# Mutating a minibinder against a Jiella BLUF domain-containing protein

The target is a BLUF domain-containing protein from Jiella.

Target sequence: MRHISYTSMANELTQDEFSGILAHARQANEERQICGAIAFDGRMITQILQGPATEVDELYLRIQSDRRHTGVVLQSRADIDASQFEGFGLTRMTPSDLFMIAMTIEERYGAGDSSAVPLFGRVS

Starting binder sequence: NPFKPTPSFKKFFRELIRKIRKLIAKGKSSSEIKRIIRKKIEKELDEDNRETALEDLDKLVDLVIKIN

Folding the sequences together gives this model.
Amino acid sequence: MRHISYTSMANELTQDEFSGILAHARQANEERQICGAIAFDGRMITQILQGPATEVDELYLRIQSDRRHTGVVLQSRADIDASQFEGFGLTRMTPSDLFMIAMTIEERYGAGDSSAVPLFGRVS
Amino acid sequence: NPFKPTPSFKKFFRELIRKIRKLIAKGKSSSEIKRIIRKKIEKELDEDNRETALEDLDKLVDLVIKIN
Repeated sequence: MRHISYTSMANELTQDEFSGILAHARQANEERQICGAIAFDGRMITQILQGPATEVDELYLRIQSDRRHTGVVLQSRADIDASQFEGFGLTRMTPSDLFMIAMTIEERYGAGDSSAVPLFGRVS
Repeated sequence: NPFKPTPSFKKFFRELIRKIRKLIAKGKSSSEIKRIIRKKIEKELDEDNRETALEDLDKLVDLVIKIN
């Protein structure tokens, strides 16, 4: 399965607009077997996305085309044996925290090292 | 975008994680690992990046220990 993380700028996105995006993303990602986490601090978005390689790669292309944010930068990409998350949702962690998590997952699991046990439970 | 890191910063960050994992494998304590990684950051990053990395150092070490 595919693990990616990216960051982007969403300076003009309100919390209400973000909440609507998040609700739609939860349903769409569940249907595609994509799990992970998203953080938003009012200015920046960071996401970790893990799932079937085709679904994750197609989702990332749509994210790059999304006009609701700019400056999309891929931070991490690896093939992993199992998901590190039990679902997809908003986390209270900062974008910096998610960056550190994404890079650490890549280094620990991204070369055939894996664990079937999730390290992070369901996020809200 | 403070989380839009350059390729060289991403490379340095990967090297930090790899070094932490090697020190864990050698049986070093959490506090000794933090001390070693602090010296690496202070030596190898310029002033603009150093303070940010030092603020997150303890979190990074604890995270790598947890995930390892």

Every structure and every effect on binding described here is computed, not measured.

## 1. Arg14Pro

Arg14, in the binder's first helix, lies against target Met103 and Glu107 and forms a salt bridge with Glu106. The binder bearing Arg14Pro is predicted to stick far worse than the start, which remains the working design. No reliable complex emerges. Proline removes the charge and lacks the backbone NH that a helix uses, so both interface and fold probably suffer.

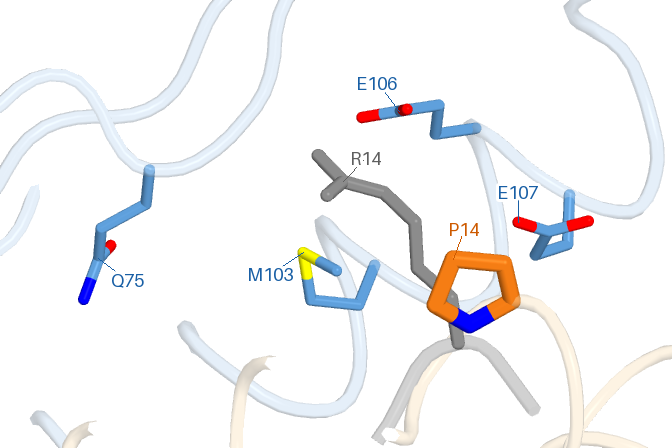
Arg14Pro overlaid near target Met103, Glu106 and Glu107, with the old side chain gray, the new one orange and target residues blue. Each close-up shows one of several predicted models, with close polar atoms joined by dashes; a bond that most other predictions lack is treated as absent in the text.

## 2. Phe3Tyr + Arg14His

Phe3, in the binder's opening loop, touches target Met44, Pro95 and Ser96, while binder Arg14 pairs with target Glu106. For this variant, predicted binding is lower. Tyr3 trades target Pro95 for Phe99, and His14 hydrogen-bonds to target Glu106 and Glu107. A mostly neutral histidine may suit these acids less well than arginine, though the tyrosine could also contribute.

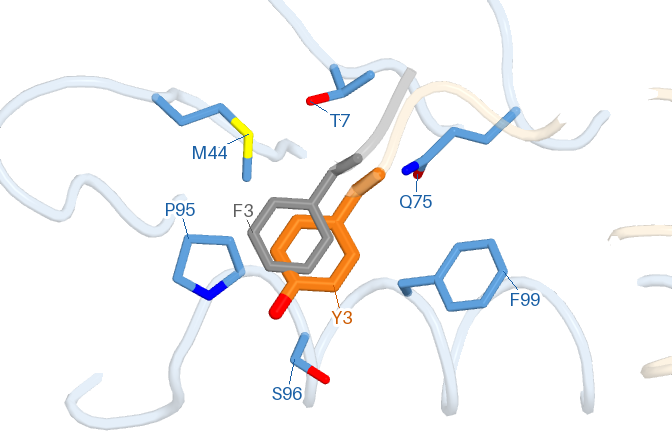
Phe3Tyr beside target Met44, Gln75, Pro95, Ser96 and Phe99.

## 3. Lys10Gln + Arg18Tyr + Asp56Pro

Binder Lys10 hydrogen-bonds to the target backbone at Leu74 and Gln75, Arg18 pairs with target Glu107, and Asp56 hydrogen-bonds to target Ser96. Together, these mutations yield a much looser predicted binder. Its placement is uncertain. Losing two positive charges and putting proline into the third helix are both plausible causes.

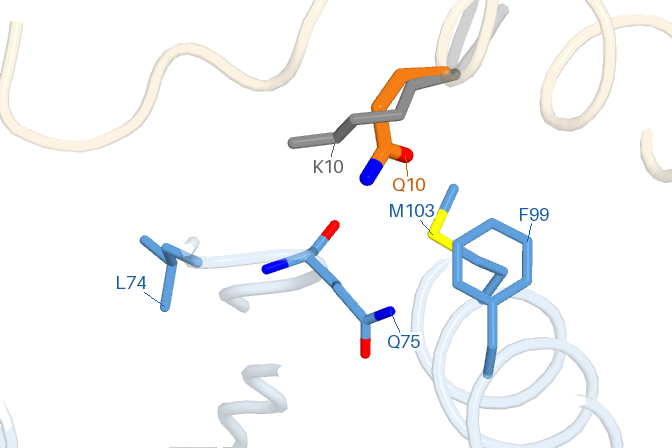
Lys10Gln overlaid near target Leu74, Gln75, Phe99 and Met103.

## 4. Pro2Asn

Pro2, in the binder's opening loop, has no lasting contact with the target. Scoring Pro2Asn suggests far better binding, and the variant becomes the working design. Asn2 only grazes target Arg43, but binder Asn1 gains a backbone hydrogen bond to that residue. Binder Phe3 also reaches target Phe99, and Lys10 adds a hydrogen bond to target Gln75. Removing the rigid proline probably lets the loop settle more favorably.

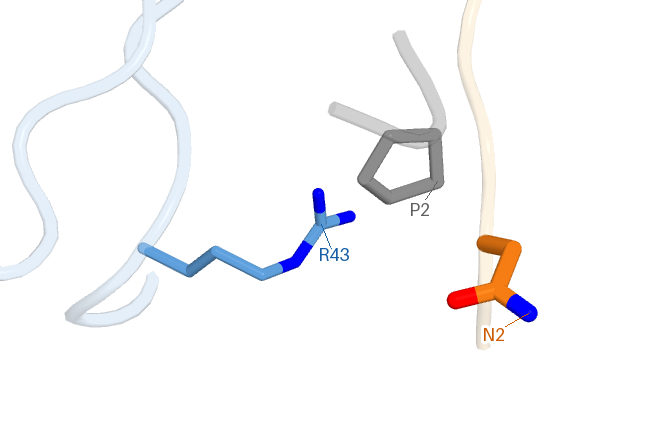
Pro2Asn overlaid near target Arg43.

## 5. Asp56Asn + Lys59Tyr + Leu63Gly

All three positions lie in the binder's third helix and touch target Met100. Asp56 also bonds to target Ser96, Lys59 pairs with target Asp97, and Leu63 meets target Ile101. This variant is expected to stick far worse than the working design. No dependable binding arrangement is found. Glycine likely strips away hydrophobic contact and weakens the helix, while tyrosine cannot replace the salt bridge.

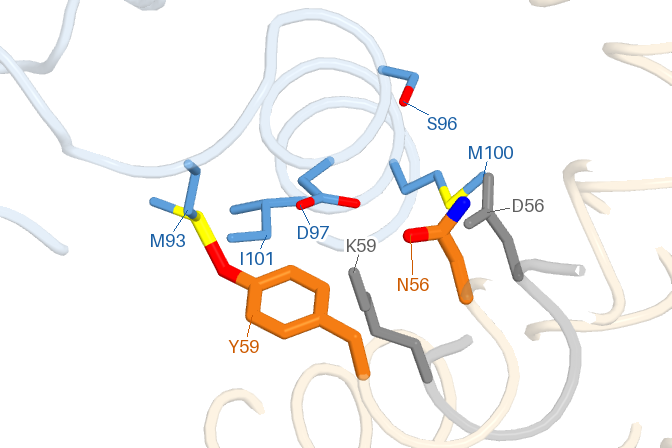
Asp56Asn + Lys59Tyr near target Ser96, Asp97, Met100 and Ile101.

## 6. Leu63Met + Lys66Val + Ile67Phe

Binder Leu63 rests on target Met100 and Ile101. Further along the helix, Lys66 brushes target Leu119 and Phe120, and Ile67 nestles among those two and target Thr104, Arg108 and Tyr109. For this combination, computed binding is much lower. The binder cannot be placed with confidence. Phenylalanine may be too bulky for the isoleucine's site, but the three effects are inseparable.

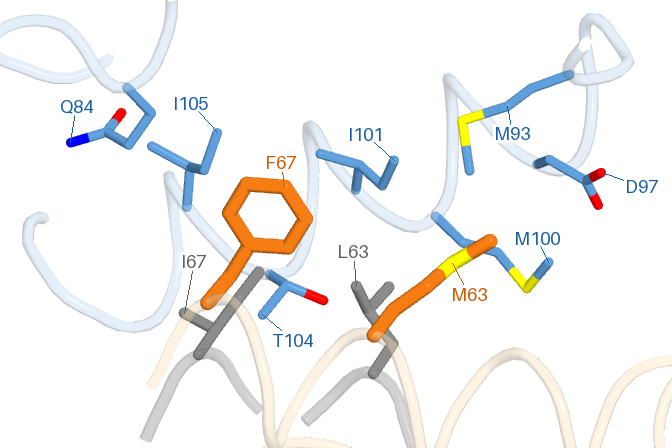
Leu63Met + Ile67Phe near target Met100, Ile101, Thr104 and Ile105.

## 7. Lys10Arg + Ile17Thr + Arg21Lys

Along the binder's first helix, Lys10 bonds to target Leu74 and Gln75, Ile17 covers target Met103, Thr104 and Glu107, and Arg21 lies against the like-charged target Arg108. These mutations yield a far looser binder in the prediction. Without a trustworthy complex, the cause is unclear, though a small, polar threonine may be a poor substitute on Ile17's largely nonpolar footing.

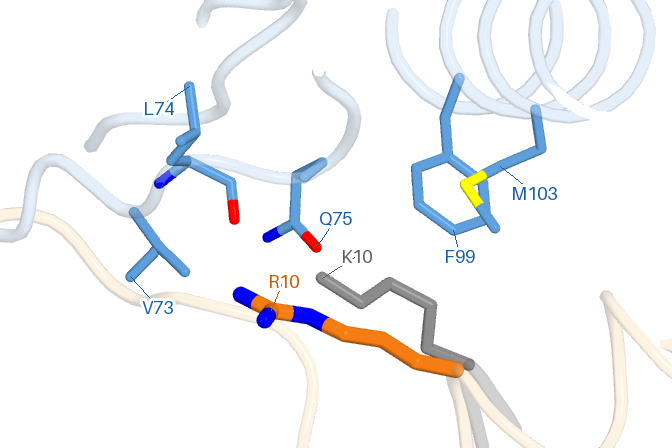
Lys10Arg overlaid near target Leu74, Gln75, Phe99 and Met103.

## 8. Phe3Leu + Asp56His

Binder Phe3 touches target Met44, Ser96 and Phe99. Binder Asp56 bonds to target Ser96 but sits near another negative charge, target Asp97. Scoring the pair suggests better binding, and both mutations enter the working design.

Leu3 exchanges target Met44 for Met100 and makes a backbone hydrogen bond to Ser96. His56 rests on target Ser96 and Met100, and binder Asn2 gains hydrogen bonds to target Asp41 and Ser96. The benefit could come from relieved charge repulsion, the rearranged loop, or both.

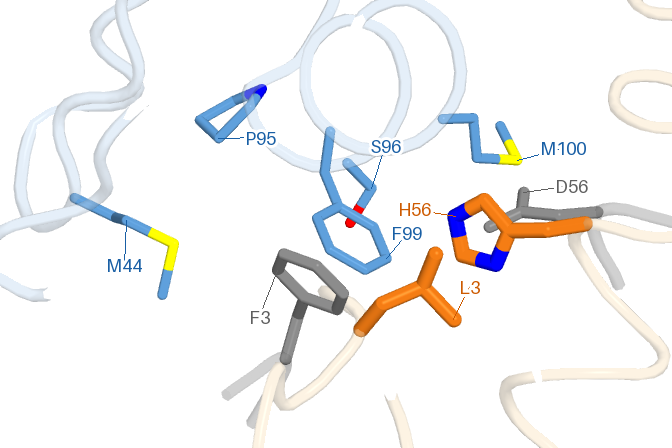
Phe3Leu + Asp56His beside target Met44, Ser96, Phe99 and Met100.

## 9. Leu3Phe + Ile67Leu

Binder Leu3 contacts target Ser96, Phe99 and Met100, while Ile67 contacts target Thr104, Arg108, Leu119 and Phe120. The binder bearing both mutations is predicted to hold on far less well than the working design. Phe3 returns to target Met44, and binder Asn2 loses its hydrogen bonds. Leu67 gains a backbone bond to target Tyr109 but leaves Arg108 and Phe120. Leucine's different branching may fit poorly here, although the loop changes too.

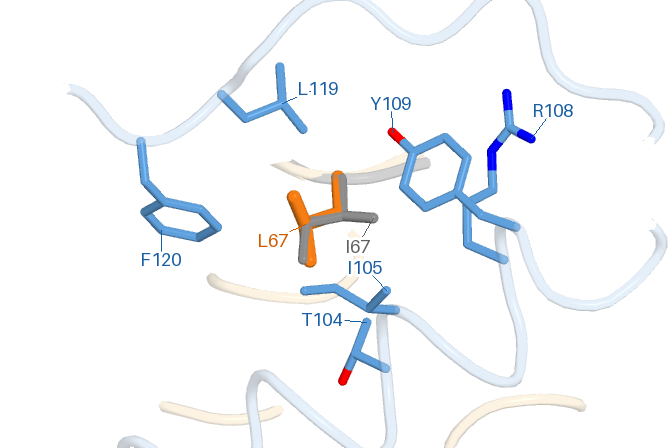
Ile67Leu among target Thr104, Arg108, Tyr109, Leu119 and Phe120.

## 10. Leu3Phe + Lys10Arg + Leu45Lys

Binder Leu3 sits on target Ser96, Phe99 and Met100, and Lys10 bonds to the target backbone at Leu74 and Gln75. Leu45, in a binder loop, makes no persistent contact. For this variant, predicted binding is higher, and all three mutations are carried forward.

Phe3 regains target Met44, and both it and binder Asn1 form backbone hydrogen bonds to target Arg43. Arg10 bonds to target Gln75 and leans on Met103. Binder Phe9 reaches target Phe99, and His56 bonds to target Ser96. These gains apparently outweigh the loss of binder Asn2's hydrogen bonds, but no single mutation can take the credit.

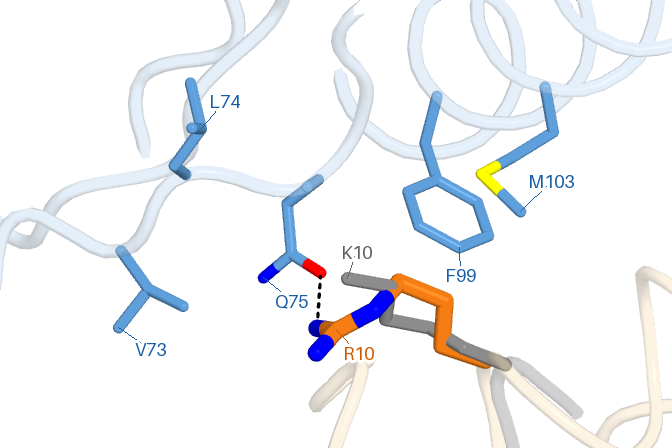
Lys10Arg beside target Leu74, Gln75, Phe99 and Met103.

## 11. Asn1Met + Arg14Lys + Ile67Leu

Binder Asn1 bonds to target Arg43, Arg14 now pairs with both target Glu106 and Glu107, and Ile67 touches target Thr104, Arg108, Leu119 and Phe120. Applied together, the mutations yield a much looser modelled binder. Met1 lets go of the target, Lys14 loses the salt bridge to target Glu107, and Leu67 again stops packing against target Arg108 and Phe120. Sharing Ile67Leu with variant 9 casts suspicion on that mutation without isolating it.

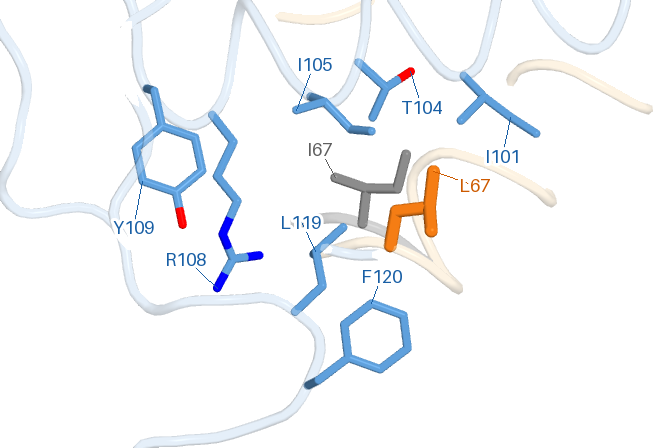
Ile67Leu beside target Thr104, Arg108, Leu119 and Phe120.

## 12. Lys66Glu

Lys66, near the end of the binder's third helix, only skims target Leu119 and Phe120. Scoring Lys66Glu suggests essentially unchanged binding, so the working design keeps lysine. Glu66 makes no stable contact with the target. The position is probably too peripheral for its charge to matter much.

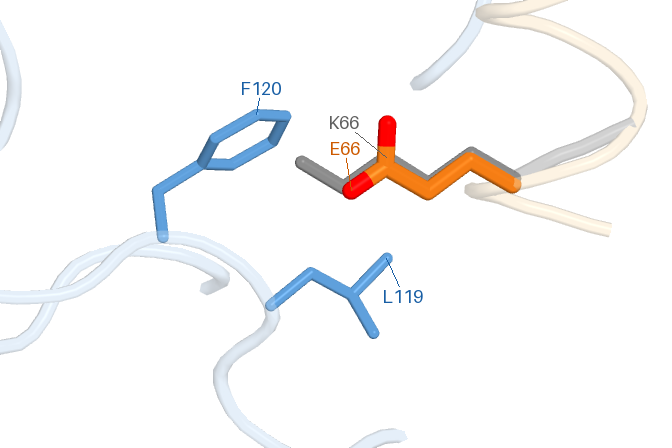
Lys66Glu near target Leu119 and Phe120.

## 13. Asn2Ser + Arg14Lys

Binder Asn2 lightly touches target Arg43, while Arg14 bridges target Glu106 and Glu107. This variant is predicted to stick worse than the working design. Ser2 keeps the same faint contact, but Lys14 pairs only with target Glu106, and binder Ile67 loses target Leu119. Arginine's broad guanidinium group likely spans the neighboring acids better than lysine's single amine, though a cost from serine is not excluded.

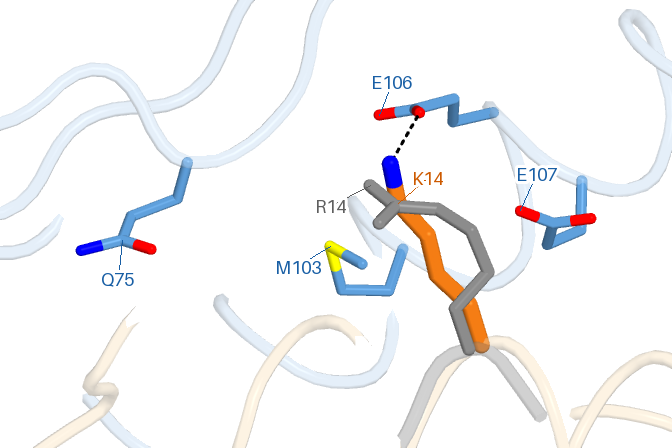
Arg14Lys beside target Met103, Glu106 and Glu107.

## 14. Leu63Phe

Binder Leu63 lies against Met100 and Ile101 on the target helix. For Leu63Phe, computed binding is about steady, and leucine stays. The ring keeps both contacts and adds target Met93 and Asp97, while binder His56 loses its hydrogen bond to target Ser96. The site seems to have room for a larger hydrophobic group, with gains and losses roughly cancelling.

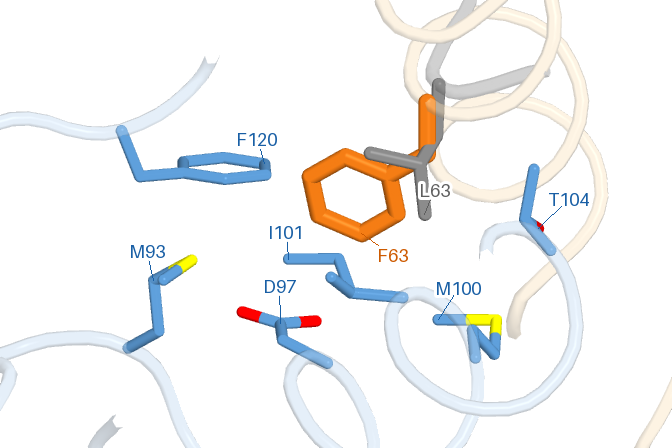
Leu63Phe among target Met93, Asp97, Met100 and Ile101.

## 15. Arg10Gly + Arg14Tyr + Leu63Val

Binder Arg10 bonds to target Gln75, Arg14 pairs with target Glu106 and Glu107, and Leu63 covers target Met100 and Ile101. These mutations are expected to yield a far looser binder. Gly10 hardly reaches the target, Tyr14 touches the glutamates without pairing charges, and Val63 retains only target Ile101. Binder Arg21 takes over Arg18's salt bridge to target Glu107. Lost charge and thinner packing probably both contribute.

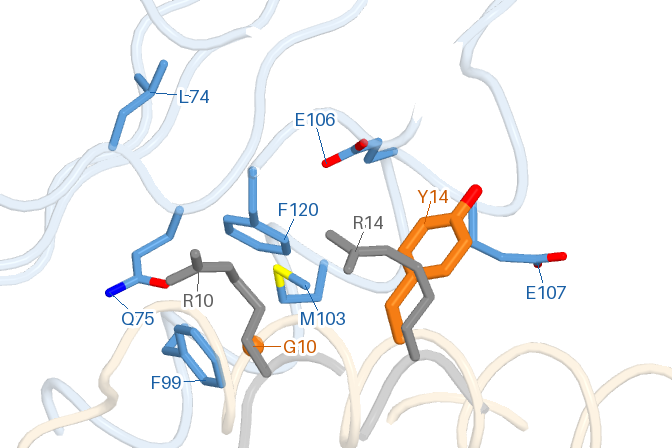
Arg10Gly + Arg14Tyr near target Gln75, Phe99, Met103, Glu106 and Glu107.

## 16. Arg10Ala + Ile67Thr

Binder Arg10 engages target Gln75 and Met103, and Ile67 sits among target Thr104, Arg108, Leu119 and Phe120. Scoring this pair suggests much poorer binding. Ala10 makes only glancing contacts, Thr67 keeps just target Leu119, and binder Arg14 shifts from target Glu107 toward the backbone of Gln75. Both replacements seem too small to do the work of the old side chains.

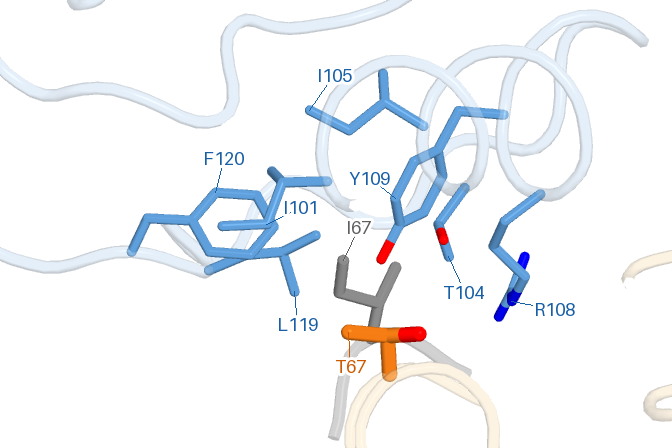
Ile67Thr near target Thr104, Arg108, Leu119 and Phe120.

## What the target wants from a binder

The best design is variant 10, which is predicted to bind far better than the start in a confidently modelled complex. It carries Pro2Asn + Lys10Arg + Leu45Lys + Asp56His, with Phe3 restored.

Final binder sequence: NNFKPTPSFRKFFRELIRKIRKLIAKGKSSSEIKRIIRKKIEKEKDEDNRETALEHLDKLVDLVIKIN

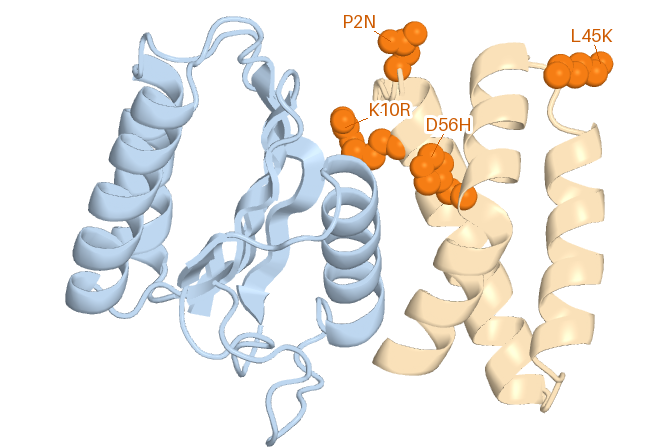
The whole final complex, with the target pale blue, the binder pale orange and the side chains that differ from the start as orange spheres.

The predictions favor a hydrophobic binder face along target Phe99, Met100, Ile101, Met103 and Thr104, supplied by binder Phe9, Phe13, Ile17, Leu60, Leu63 and Val64. Binder position 63 accepts leucine or phenylalanine. Position 67 appears to prefer isoleucine, although it is never mutated alone.

Around that face, they favor positive binder residues opposite the target's acids: Arg14 at target Glu106 and Glu107, Arg18 at target Glu107, and Lys59 at target Asp97. Binder position 10 suits a long hydrogen-bond donor reaching target Gln75, and position 56 may prefer histidine to an acid. In the binder's opening loop, replacing Pro2 with asparagine is the one gain traced to a single mutation, and either phenylalanine or leucine can serve at position 3.

The predictions disfavor proline at binder position 14. With less certainty, because the mutations come in combination, they also argue against other prolines or glycines in the contacting helices, smaller hydrophobic anchors, and even conservative swaps such as Arg14Lys and Ile67Leu.